The target was a DUF3024 domain-containing protein from Actinomycetes, possibly one domain of a larger chain. Its binding site ran across several beta strands and took in nearby loops and the N-terminal segment.

Target sequence: MGGVLLPETDLRRIAAYCGEKWPVRFADEVRAEHHVRGRHVTICETRAPWDGEGDWTHQPLAQLRYVPEERRWTLHWPDRNSRWHEYREGTVFSGSAAELLAEIDEDPTSIFWG

The binder was an antibody Fv, which began as: VH: EVKLEESGGGLVQPGGSMKLSCAASGFNIGSVFIDWVRQSPEKGLEWVAEIAPESDGSAIHYAESVKGRFTVSRDDSKSSVYLQMNSLRAEDTGIYYCSGMNMIYWGQGTLVTVSA VL: QVVLTQSPGIMSASPGEKVTITCSASSSISVSYWFQQKPGTSPKLWIYSTSNLHSGVPARFRGSGSGTSYSLTISRMEAEDAATYYCQQRYDYPLTFGGGTKLEIK

In silico complex, binder last:
């Protein structure tokens, strides 16, 4: 499950995508984060609490899974029950991190950002 | 609102058993990793065990120090993860946390004291 | 097993001082994580994926590093930053934490 280093340049691309997703003026209301565990990188939307009390919300919306043998990523989406499914319905569903980030951002099926 | 709450800690003698519960609300407990982490003054934070999401086959991993003695399980209908601890030793004493959603959410912890 | 060694174990800083806490891994890891913990409370995720501040973390914090060498930096110490900081790796099982760095305010 672990023990495979992820490409540094791909991690930087994912971090940059998340950091640039929302204009800076909204940073106190909504952000995108990415979280690495083993070969999985999960992109999440976080939102400030409605009334200013409590913790920011955390909503996973996309997951990239690295395939080291092929040096490629696959893309996954969460259903309404937060179960992950392989994304196969869009224009691009496996490839480089850059290609998959572009697919997530374009969101042609509206399943990532909506 | 996402929340995790541990329960079931207390005082137990060496060689005894105890079952901890981690109740989740606000998310599907089977869709994330749930990790048990314990804390003591001597060792600080120590990862104990993990159950993976259903999408990863609900794989379970244990720290070597607890393997064979501790068992993790998940009950989706009760939105709970459990840590069954057997053959307890003094060095198992500590505060036990469950954490989830990329270790963003942590419960308040439950104290386990193993003492004669 | 990847062993994380934090340095220093304890340190003090006056308000406004720059603080640097280090975490050395026994073998390469992809990214590091940092947690802040205050007495009587659960750990809080502070820095994720080496250099990214978790939502709500003050901008004076910075994470950096690669390979086996990672650090947490506070550009200007504030009283509220007094806490224990733990680094963590999720590269390989078992997941491991550093031994912690207790940061005190002077």
């Amino acid at each position: 499950m672990g023990g495979v280093l992820l490409p540094e340049t791909d991690l930087r691309r994912i971090a940059a995508y998340c950091g640039e997703k929302w204009p800076v003026r909204f940073a106190d209301e909504v952000r995108a984060e990415h979280h690495v565990r083993g070969r999985h990188v999960t992109i999440c939307e976080t939102r400030a609490p409605w009334d200013g009390e409590g913790d920011w919300t955390h909503q996973p919306l996309a997951q990239l899974r690295y395939v080291p043998e092929e040096r490629r990523w696959t893309l996954h989406w969460p259903d309404r029950n937060s179960r992950w499914h392989e994304y196969r319905e869009g224009t691009v569903f496996s490839g480089s991190a850059a290609e998959l980030l572009a697919e997530i951002d374009e969101d042609p099926t509206s399943i990532f950002w909506g | 609102e996402v929340k995790l709450e541990e329960s079931g800690g207390g005082l137990v003698q060496p060689g005894g058993s105890m079952k901890l519960s981690c109740a989740a609300s606000g998310f599907n407990i089977g869709s994330v990793f749930i990790d048990w982490v314990r804390q003591s003054p001597e060792k600080g934070l120590e990862w104990v065990a993990e159950i993976a999401p259903e999408s990863d086959g609900s794989a379970i991993h244990y720290a070597e120090s607890v393997k064979g003695r501790f068992t993790v399980s998940r009950d989706d209908s009760k939105s709970s993860v459990y840590l069954q601890m057997n053959s307890l030793r003094a060095e198992d004493t500590g505060i036990y946390y469950c954490s989830g959603m990329n270790m963003i959410y942590w419960g308040q912890g439950t104290l386990v004291t193993v003492s004669a | 097993q990847v062993v994380l060694t934090q340095s220093p174990g304890i340190m003090s800083a006056s308000p406004g001082e720059k603080v640097t806490i280090t975490c050395s891994a026994s073998s390469s890891i992809s990214v590091s994580y940092w947690f802040q913990q205050k007495p009587g409370t659960s750990p809080k995720l502070w820095i994720y994926s080496t250099s990214n501040l978790h939502s709500g973390v003050p901008a004076r914090f910075r994470g950096s590093g690669s390979g086996t060498s990672y650090s947490l930096t506070i550009s200007r110490m504030e009283a509220e930053d007094a806490a224990t900081y733990y680094c963590q790796q999720r590269y390989d099982y078992p997941l491991t934490f550093g031994g912690g760095t207790k940061l005190e305010i002077k």

Residues are numbered sequentially along each chain, not by an antibody convention. All structures and outcomes here were predicted rather than measured, and real binding may differ. Each trial modified the current lead, meaning the best design up to that point, and was compared with it.

## Trial 1: Heavy-chain Asp56 to Thr

Heavy-chain Asp56, in CDR-H2, only grazed target His40 and Arg65. Changing it to Thr was predicted to be a regression from the current lead. The variant could not be placed reliably on the target, so its contacts were unknown. Removing a negative charge near Arg65 may have cost some attraction.

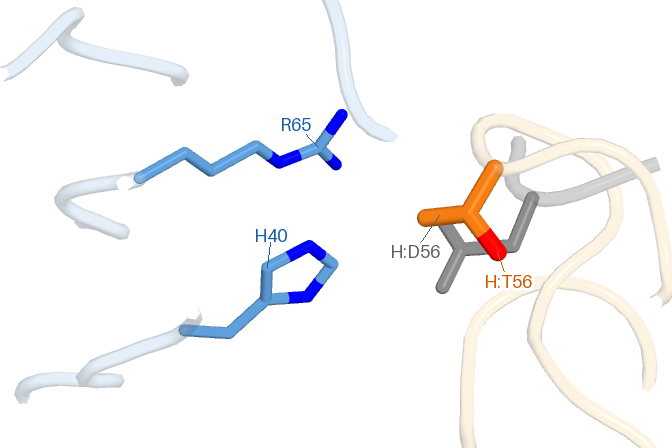
Heavy-chain Asp56 to Thr near target His40 and Arg65, with the old side chain gray, the new one orange and target residues blue. Here and below, any dashes link polar atoms that lie close in one sampled model; the text goes by what most predictions agree on, which may be fewer bonds.

## Trial 2: Heavy-chain Glu54 to Arg and Ile104 to Leu

Heavy-chain Glu54 (CDR-H2) formed a salt bridge with target Arg83, while heavy-chain Ile104 (CDR-H3) rested against target His35 and His58. The computed call on substituting Arg and Leu was worse. Again, no dependable binding arrangement emerged. An arginine facing Arg83 would plausibly turn attraction into repulsion, but the paired substitutions could not be judged separately.

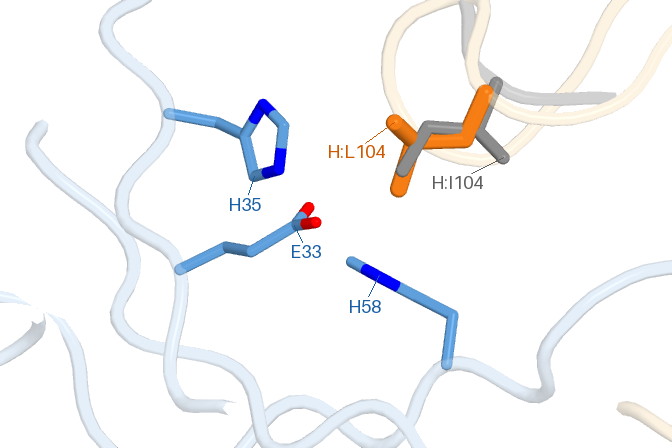
Heavy-chain Ile104 to Leu beside target Glu33, His35 and His58.

## Trial 3: Heavy-chain Asn102 to Asp and light-chain Arg90 to Gln

Heavy-chain Asn102 (CDR-H3) lay against target His35. Light-chain Arg90 (CDR-L3) sat close to target Arg37 and shared a backbone hydrogen bond with target Gly38. With Asp and Gln in these positions, predicted binding rose sharply, and this design became the current lead.

Asp102 formed a salt bridge with target Arg37, while Gln90 packed against and hydrogen-bonded to the same arginine, keeping the backbone bond. Relieving repulsion and adding an opposite charge could both have helped, though neither was tested alone.

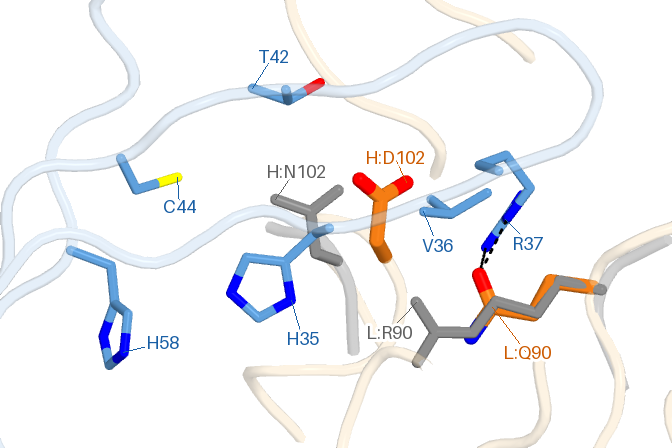
Light-chain Arg90 to Gln and heavy-chain Asn102 to Asp around target His35, Val36 and Arg37.

## Trial 4: Heavy-chain Asn28 to Asp and light-chain Ser30 to Asn

Heavy-chain Asn28 (CDR-H1) hydrogen-bonded to the target backbone at Asn81, and light-chain Ser30 (CDR-L1) did likewise at Leu6. The prediction for Asp and Asn together came out worse.

Asn30 kept its bond and touched target Leu5, Leu6 and Leu11, but Asp28 lost its bond, and other heavy-chain contacts disappeared. Unlike Asn, a charged Asp side chain cannot donate a hydrogen bond to a backbone carbonyl. That was a possible cause, although this trial did not isolate it.

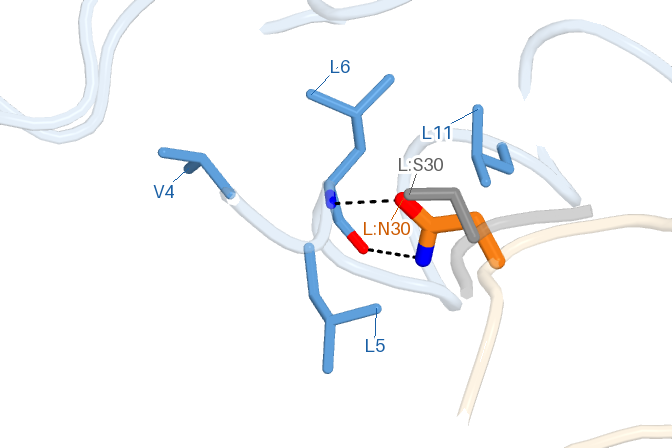
Light-chain Ser30 to Asn near target Val4, Leu5, Leu6 and Leu11.

## Trial 5: Heavy-chain Glu50 to Gly

Heavy-chain Glu50 (CDR-H2) made a salt bridge with target Arg37. Replacing it with Gly was a predicted improvement on the current lead and was carried forward.

Gly50 had no lasting target contact, and heavy-chain Asp102 also lost its bridge to that arginine, so the contacts did not explain the gain. Perhaps the region had held more buried acid than a single arginine could balance.

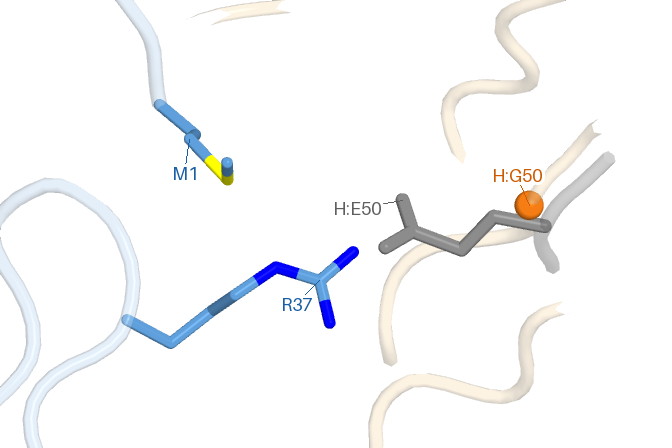
Heavy-chain Glu50 to Gly with target Met1 and Arg37.

## Trial 6: Heavy-chain Ile104 to Gln

Heavy-chain Ile104 offered a nonpolar surface to target His35 and His58. With Gln there, modelled binding fell relative to the current lead. Gln hydrogen-bonded to both histidines but no longer packed against His58. Polar groups must shed water to make such bonds, so the exchange probably failed to repay the lost packing.

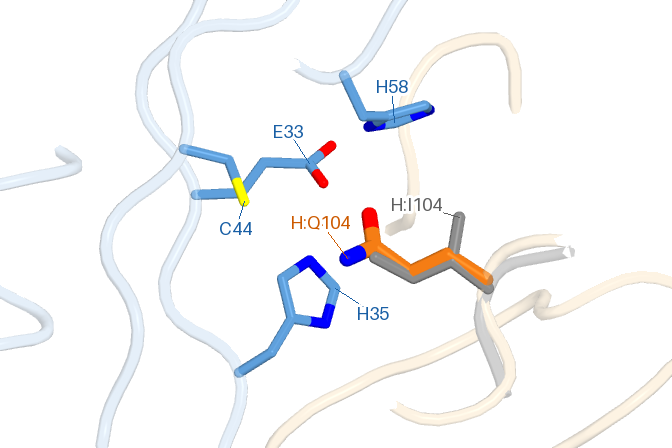
Heavy-chain Ile104 to Gln among target Glu33, His35, Cys44 and His58.

## Trial 7: Light-chain Ser30 to Phe

Light-chain Ser30 hydrogen-bonded to the backbone of target Leu6. The computed verdict on Phe was worse. The ring lay against target Leu6, Glu8 and Leu11 but could not supply that bond, and several heavy-chain contacts shifted. Satisfying the target's backbone seemed to matter more here than covering its leucines.

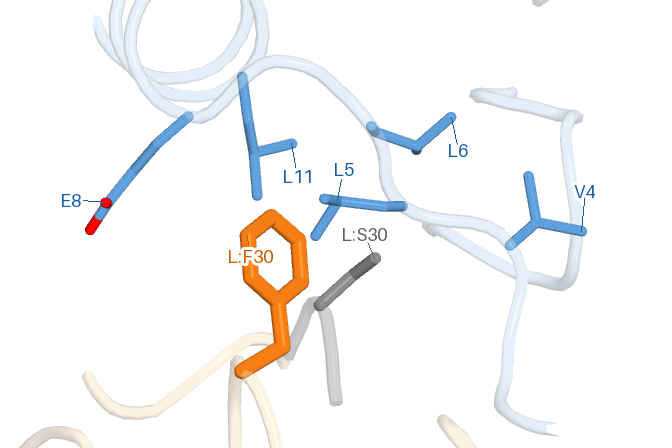
Light-chain Ser30 to Phe beside target Leu6, Glu8 and Leu11.

## Trial 8: Heavy-chain Tyr105 to Ile

Heavy-chain Tyr105 (CDR-H3) hydrogen-bonded to the backbone of target His58. Substituting Ile brought essentially no predicted change from the current lead, so Tyr stayed. Ile made no persistent contact, suggesting that the tyrosine's bond contributed little.

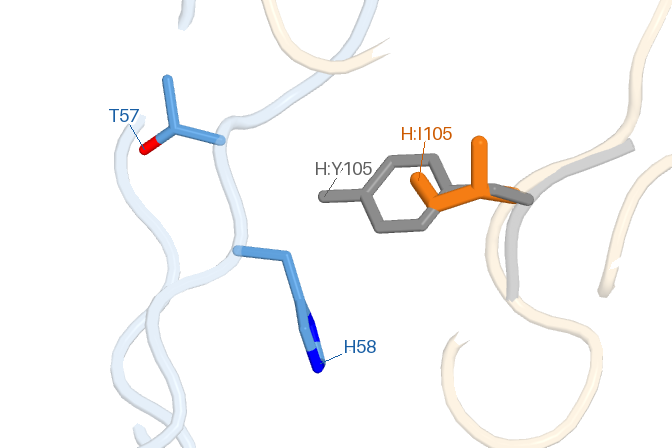
Heavy-chain Tyr105 to Ile near target Thr57 and His58.

## Trial 9: Heavy-chain Asp35 to Asn

Heavy-chain Asp35 (CDR-H1) formed a salt bridge with target Arg37. With Asn on the binder instead, predicted binding dropped steeply, and the complex could no longer be modelled with confidence. Asn has nearly the shape of Asp without its charge, which pointed to the charge as the important feature. In the current lead, this had been the only remaining salt bridge to Arg37.

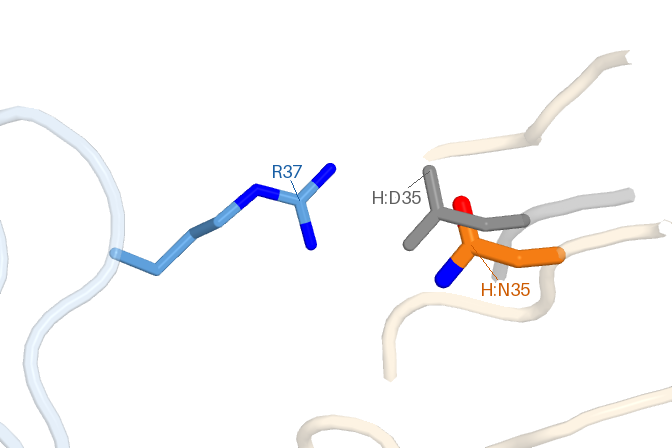
Heavy-chain Asp35 to Asn with target Arg37.

## Trial 10: Light-chain Gln90 to Met

Light-chain Gln90 lay against target Arg37 and bonded backbone to backbone with target Gly38. The computed call on Met was no real difference, and Gln was retained. Met preserved both contacts, so a neutral, flexible side chain of similar length apparently sufficed.

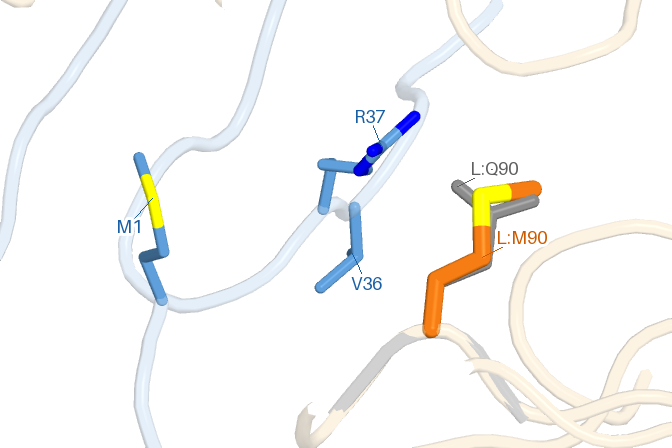
Light-chain Gln90 to Met near target Met1, Val36 and Arg37.

## Trial 11: Heavy-chain Ser55 to Gly

Heavy-chain Ser55 (CDR-H2) hydrogen-bonded to target Arg65. Trimming it to Gly was modelled as a step back from the current lead. Gly merely brushed the arginine. The missing hydroxyl was the likely cause, and glycine may also have loosened the loop.

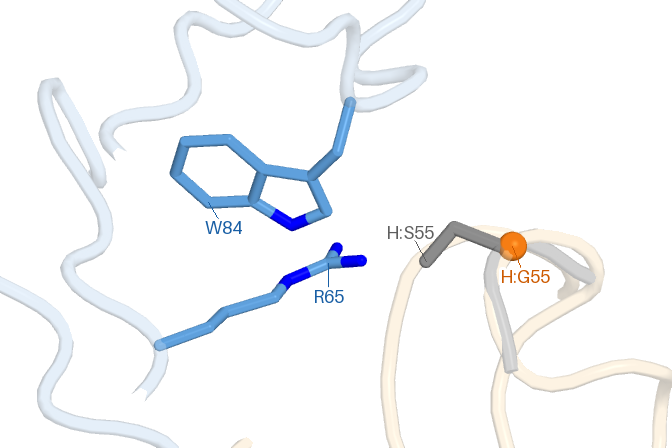
Heavy-chain Ser55 to Gly beside target Arg65 and Trp84.

## Trial 12: Light-chain Ser30 to Asn

Light-chain Ser30, still bonded to the backbone of target Leu6, was now changed to Asn on its own. Predicted binding went up, and the variant became the current lead.

Asn30 hydrogen-bonded to the target backbone at both Val4 and Leu6 and nestled against Leu5 and Leu6. The longer amide probably suited this stretch well enough to offset lost CDR-L2 contacts with target Glu33 and His58. The result also cast suspicion on heavy-chain Asn28 to Asp in trial 4, although the lead had changed in between.

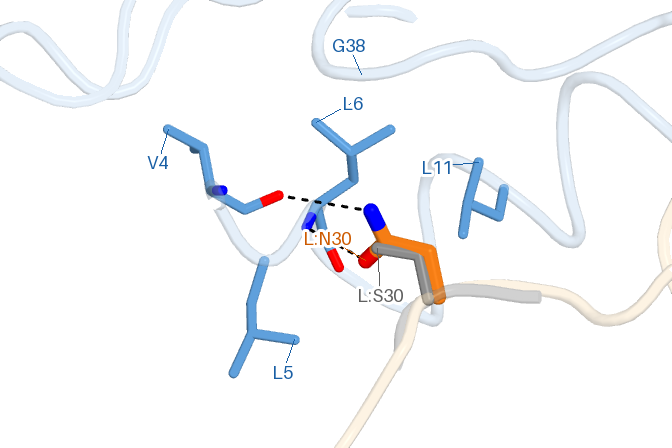
Light-chain Ser30 to Asn alongside target Val4, Leu5 and Leu6.

## Trial 13: Heavy-chain Asp102 to Thr and Ile104 to Thr

In CDR-H3, heavy-chain Asp102 touched target Arg37, and heavy-chain Ile104 touched target His35 and His58. The prediction for Thr at both positions was far worse.

Thr102 contacted and hydrogen-bonded to target His35 instead of Arg37, while Thr104 kept only the His58 contact. Losing a charge near the arginine, shrinking the nonpolar side chain, or both could have been responsible.

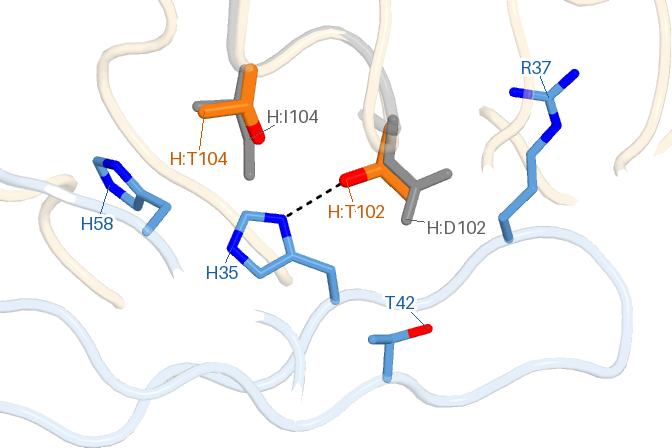
Heavy-chain Asp102 to Thr and Ile104 to Thr with target His35, Arg37, Thr42 and His58.

## Trial 14: Light-chain Tyr93 to Thr

Light-chain Tyr93 (CDR-L3) hydrogen-bonded to target Arg37. Thr gave no appreciable computed change from the current lead and was not adopted. It had no stable target contact, which suggested that the arginine's other partners were enough.

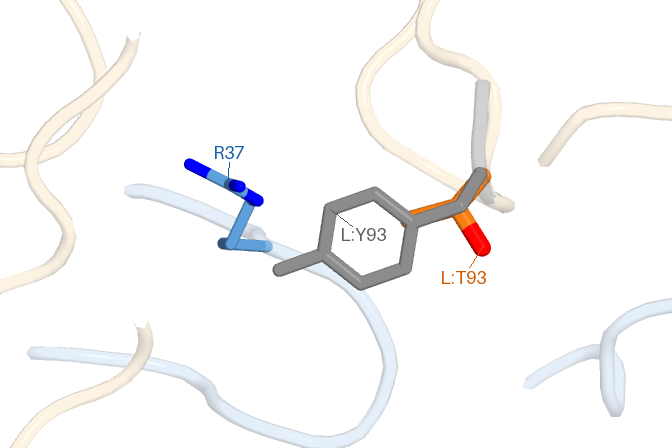
Light-chain Tyr93 to Thr near target Arg37.

## Trial 15: Light-chain Asn52 to Ser

Light-chain Asn52 (CDR-L2) made only glancing contact with target His34. With Ser in its place, expected binding went down against the current lead. Ser touched His34 just as lightly, so the contacts offered no explanation.

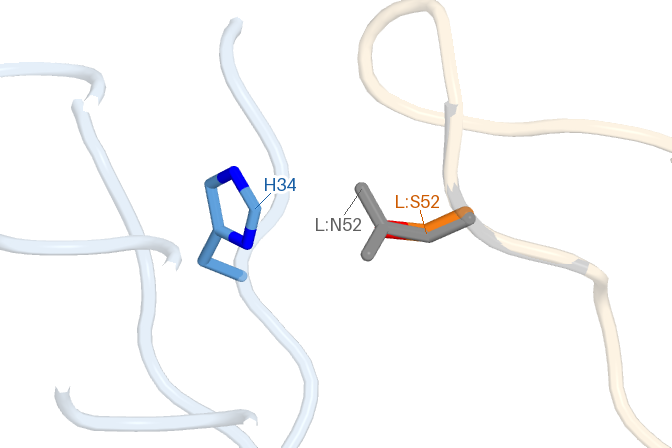
Light-chain Asn52 to Ser beside target His34.

## Trial 16: Light-chain Gln90 to Asp

Light-chain Gln90 still rested on target Arg37, with its backbone bonded to target Gly38. The computed call on Asp was far worse.

Asp kept both contacts but formed no salt bridge, and light-chain Tyr93 lost its bond to the arginine. Since Met had been tolerated, the likely problem was burying a short, charged side chain where heavy-chain Asp35 and Asp102 already supplied negative charge.

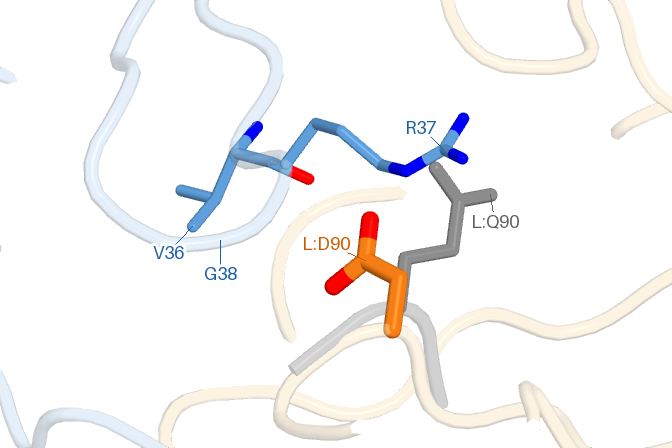
Light-chain Gln90 to Asp with target Val36, Arg37 and Gly38.

## Trial 17: Light-chain Tyr91 to Ser

Light-chain Tyr91 (CDR-L3) covered target Gly3, Val4 and Leu5 and hydrogen-bonded to the Gly3 backbone. Ser was predicted to be about level with the current lead, so Tyr remained. Ser made only faint contacts with target Met1, Gly3 and Gly38. The ring's hold on this possibly mobile tip of the target seemed to be worth little.

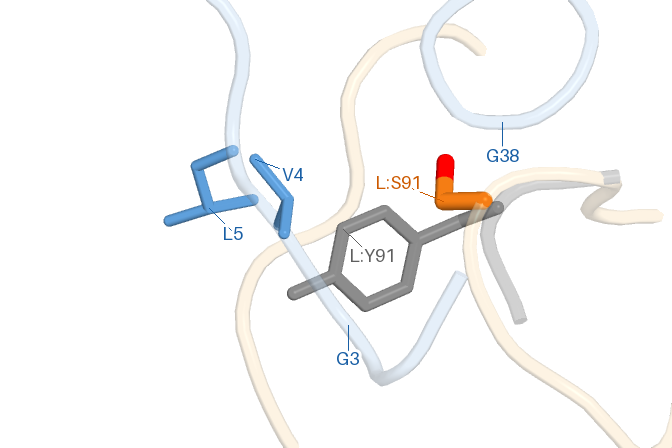
Light-chain Tyr91 to Ser near target Gly3, Val4, Leu5 and Gly38.

## Trial 18: Light-chain Ser49 to Asp

Light-chain Ser49 (CDR-L2) sat against target His34 and hydrogen-bonded to its backbone. With Asp there, predicted binding declined from the current lead.

Asp gained a salt bridge with target Arg12 and still bonded to His34, but no longer to its backbone. Elsewhere, heavy-chain Asp56 lost its bridge to target Arg65. These losses may have outweighed the new charge pair.

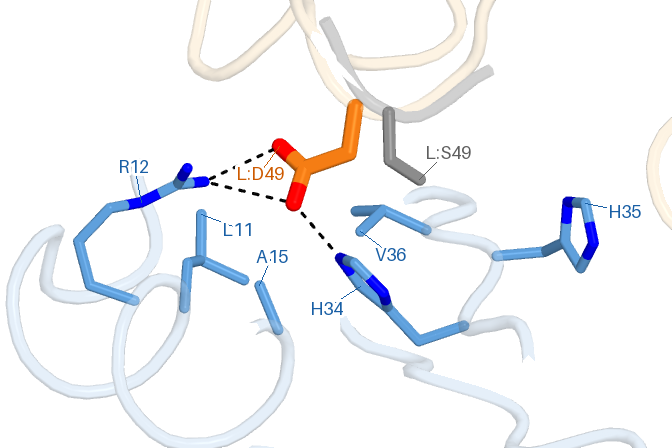
Light-chain Ser49 to Asp among target Arg12, His34, His35 and Val36.

## The final design

The best design overall was the one from trial 12, carrying heavy-chain Glu50 to Gly and Asn102 to Asp with light-chain Ser30 to Asn and Arg90 to Gln. It was predicted to be far better than the starting design, and its interface was modelled with confidence.

Final sequence: VH: EVKLEESGGGLVQPGGSMKLSCAASGFNIGSVFIDWVRQSPEKGLEWVAGIAPESDGSAIHYAESVKGRFTVSRDDSKSSVYLQMNSLRAEDTGIYYCSGMDMIYWGQGTLVTVSA VL: QVVLTQSPGIMSASPGEKVTITCSASSSINVSYWFQQKPGTSPKLWIYSTSNLHSGVPARFRGSGSGTSYSLTISRMEAEDAATYYCQQQYDYPLTFGGGTKLEIK

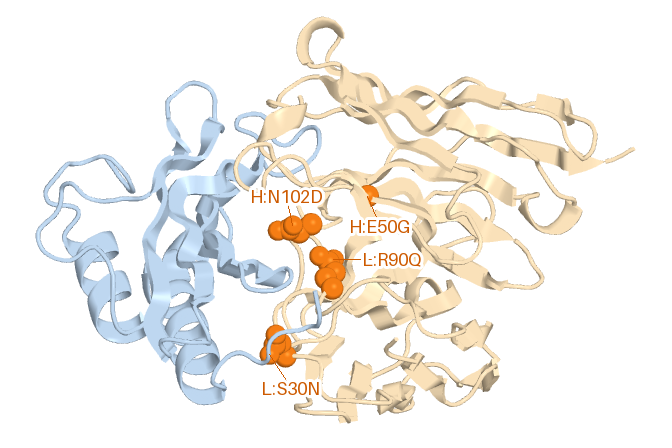
The whole final complex, with the target pale blue, the binder pale orange and side chains that differ from the start as orange spheres.

## What this target wants from a binder

Above all, the predictions favored a balanced setting for target Arg37. That meant an acid at heavy-chain position 35 and a neutral, fairly long side chain, Gln or Met, at light-chain position 90. Asp at heavy-chain position 102 belonged to the best arrangement, though it was never tested alone. More acid was not favored: Gly outperformed Glu at heavy-chain position 50, and Asp at light-chain position 90 fared very poorly.

Around this center, the predictions preferred nonpolar Ile at heavy-chain position 104 against target His35 and His58, and Asn at light-chain position 30 to bond with the target backbone at Val4 and Leu6. They supported keeping heavy-chain Ser55 and Asp56 near target Arg65, and light-chain Ser49 and Asn52 near target His34. Support for heavy-chain Asn28 and Glu54 was weaker, coming only from paired substitutions. Heavy-chain Tyr105 and light-chain Tyr91 and Tyr93 each tolerated the smaller replacement tried.

The changes to avoid, as modelled, were neutralizing heavy-chain Asp35, crowding target Arg37 with extra acids, making heavy-chain position 104 polar, and giving up the bonds from light-chain positions 30 and 49 to the target backbone in exchange for bulk or charge.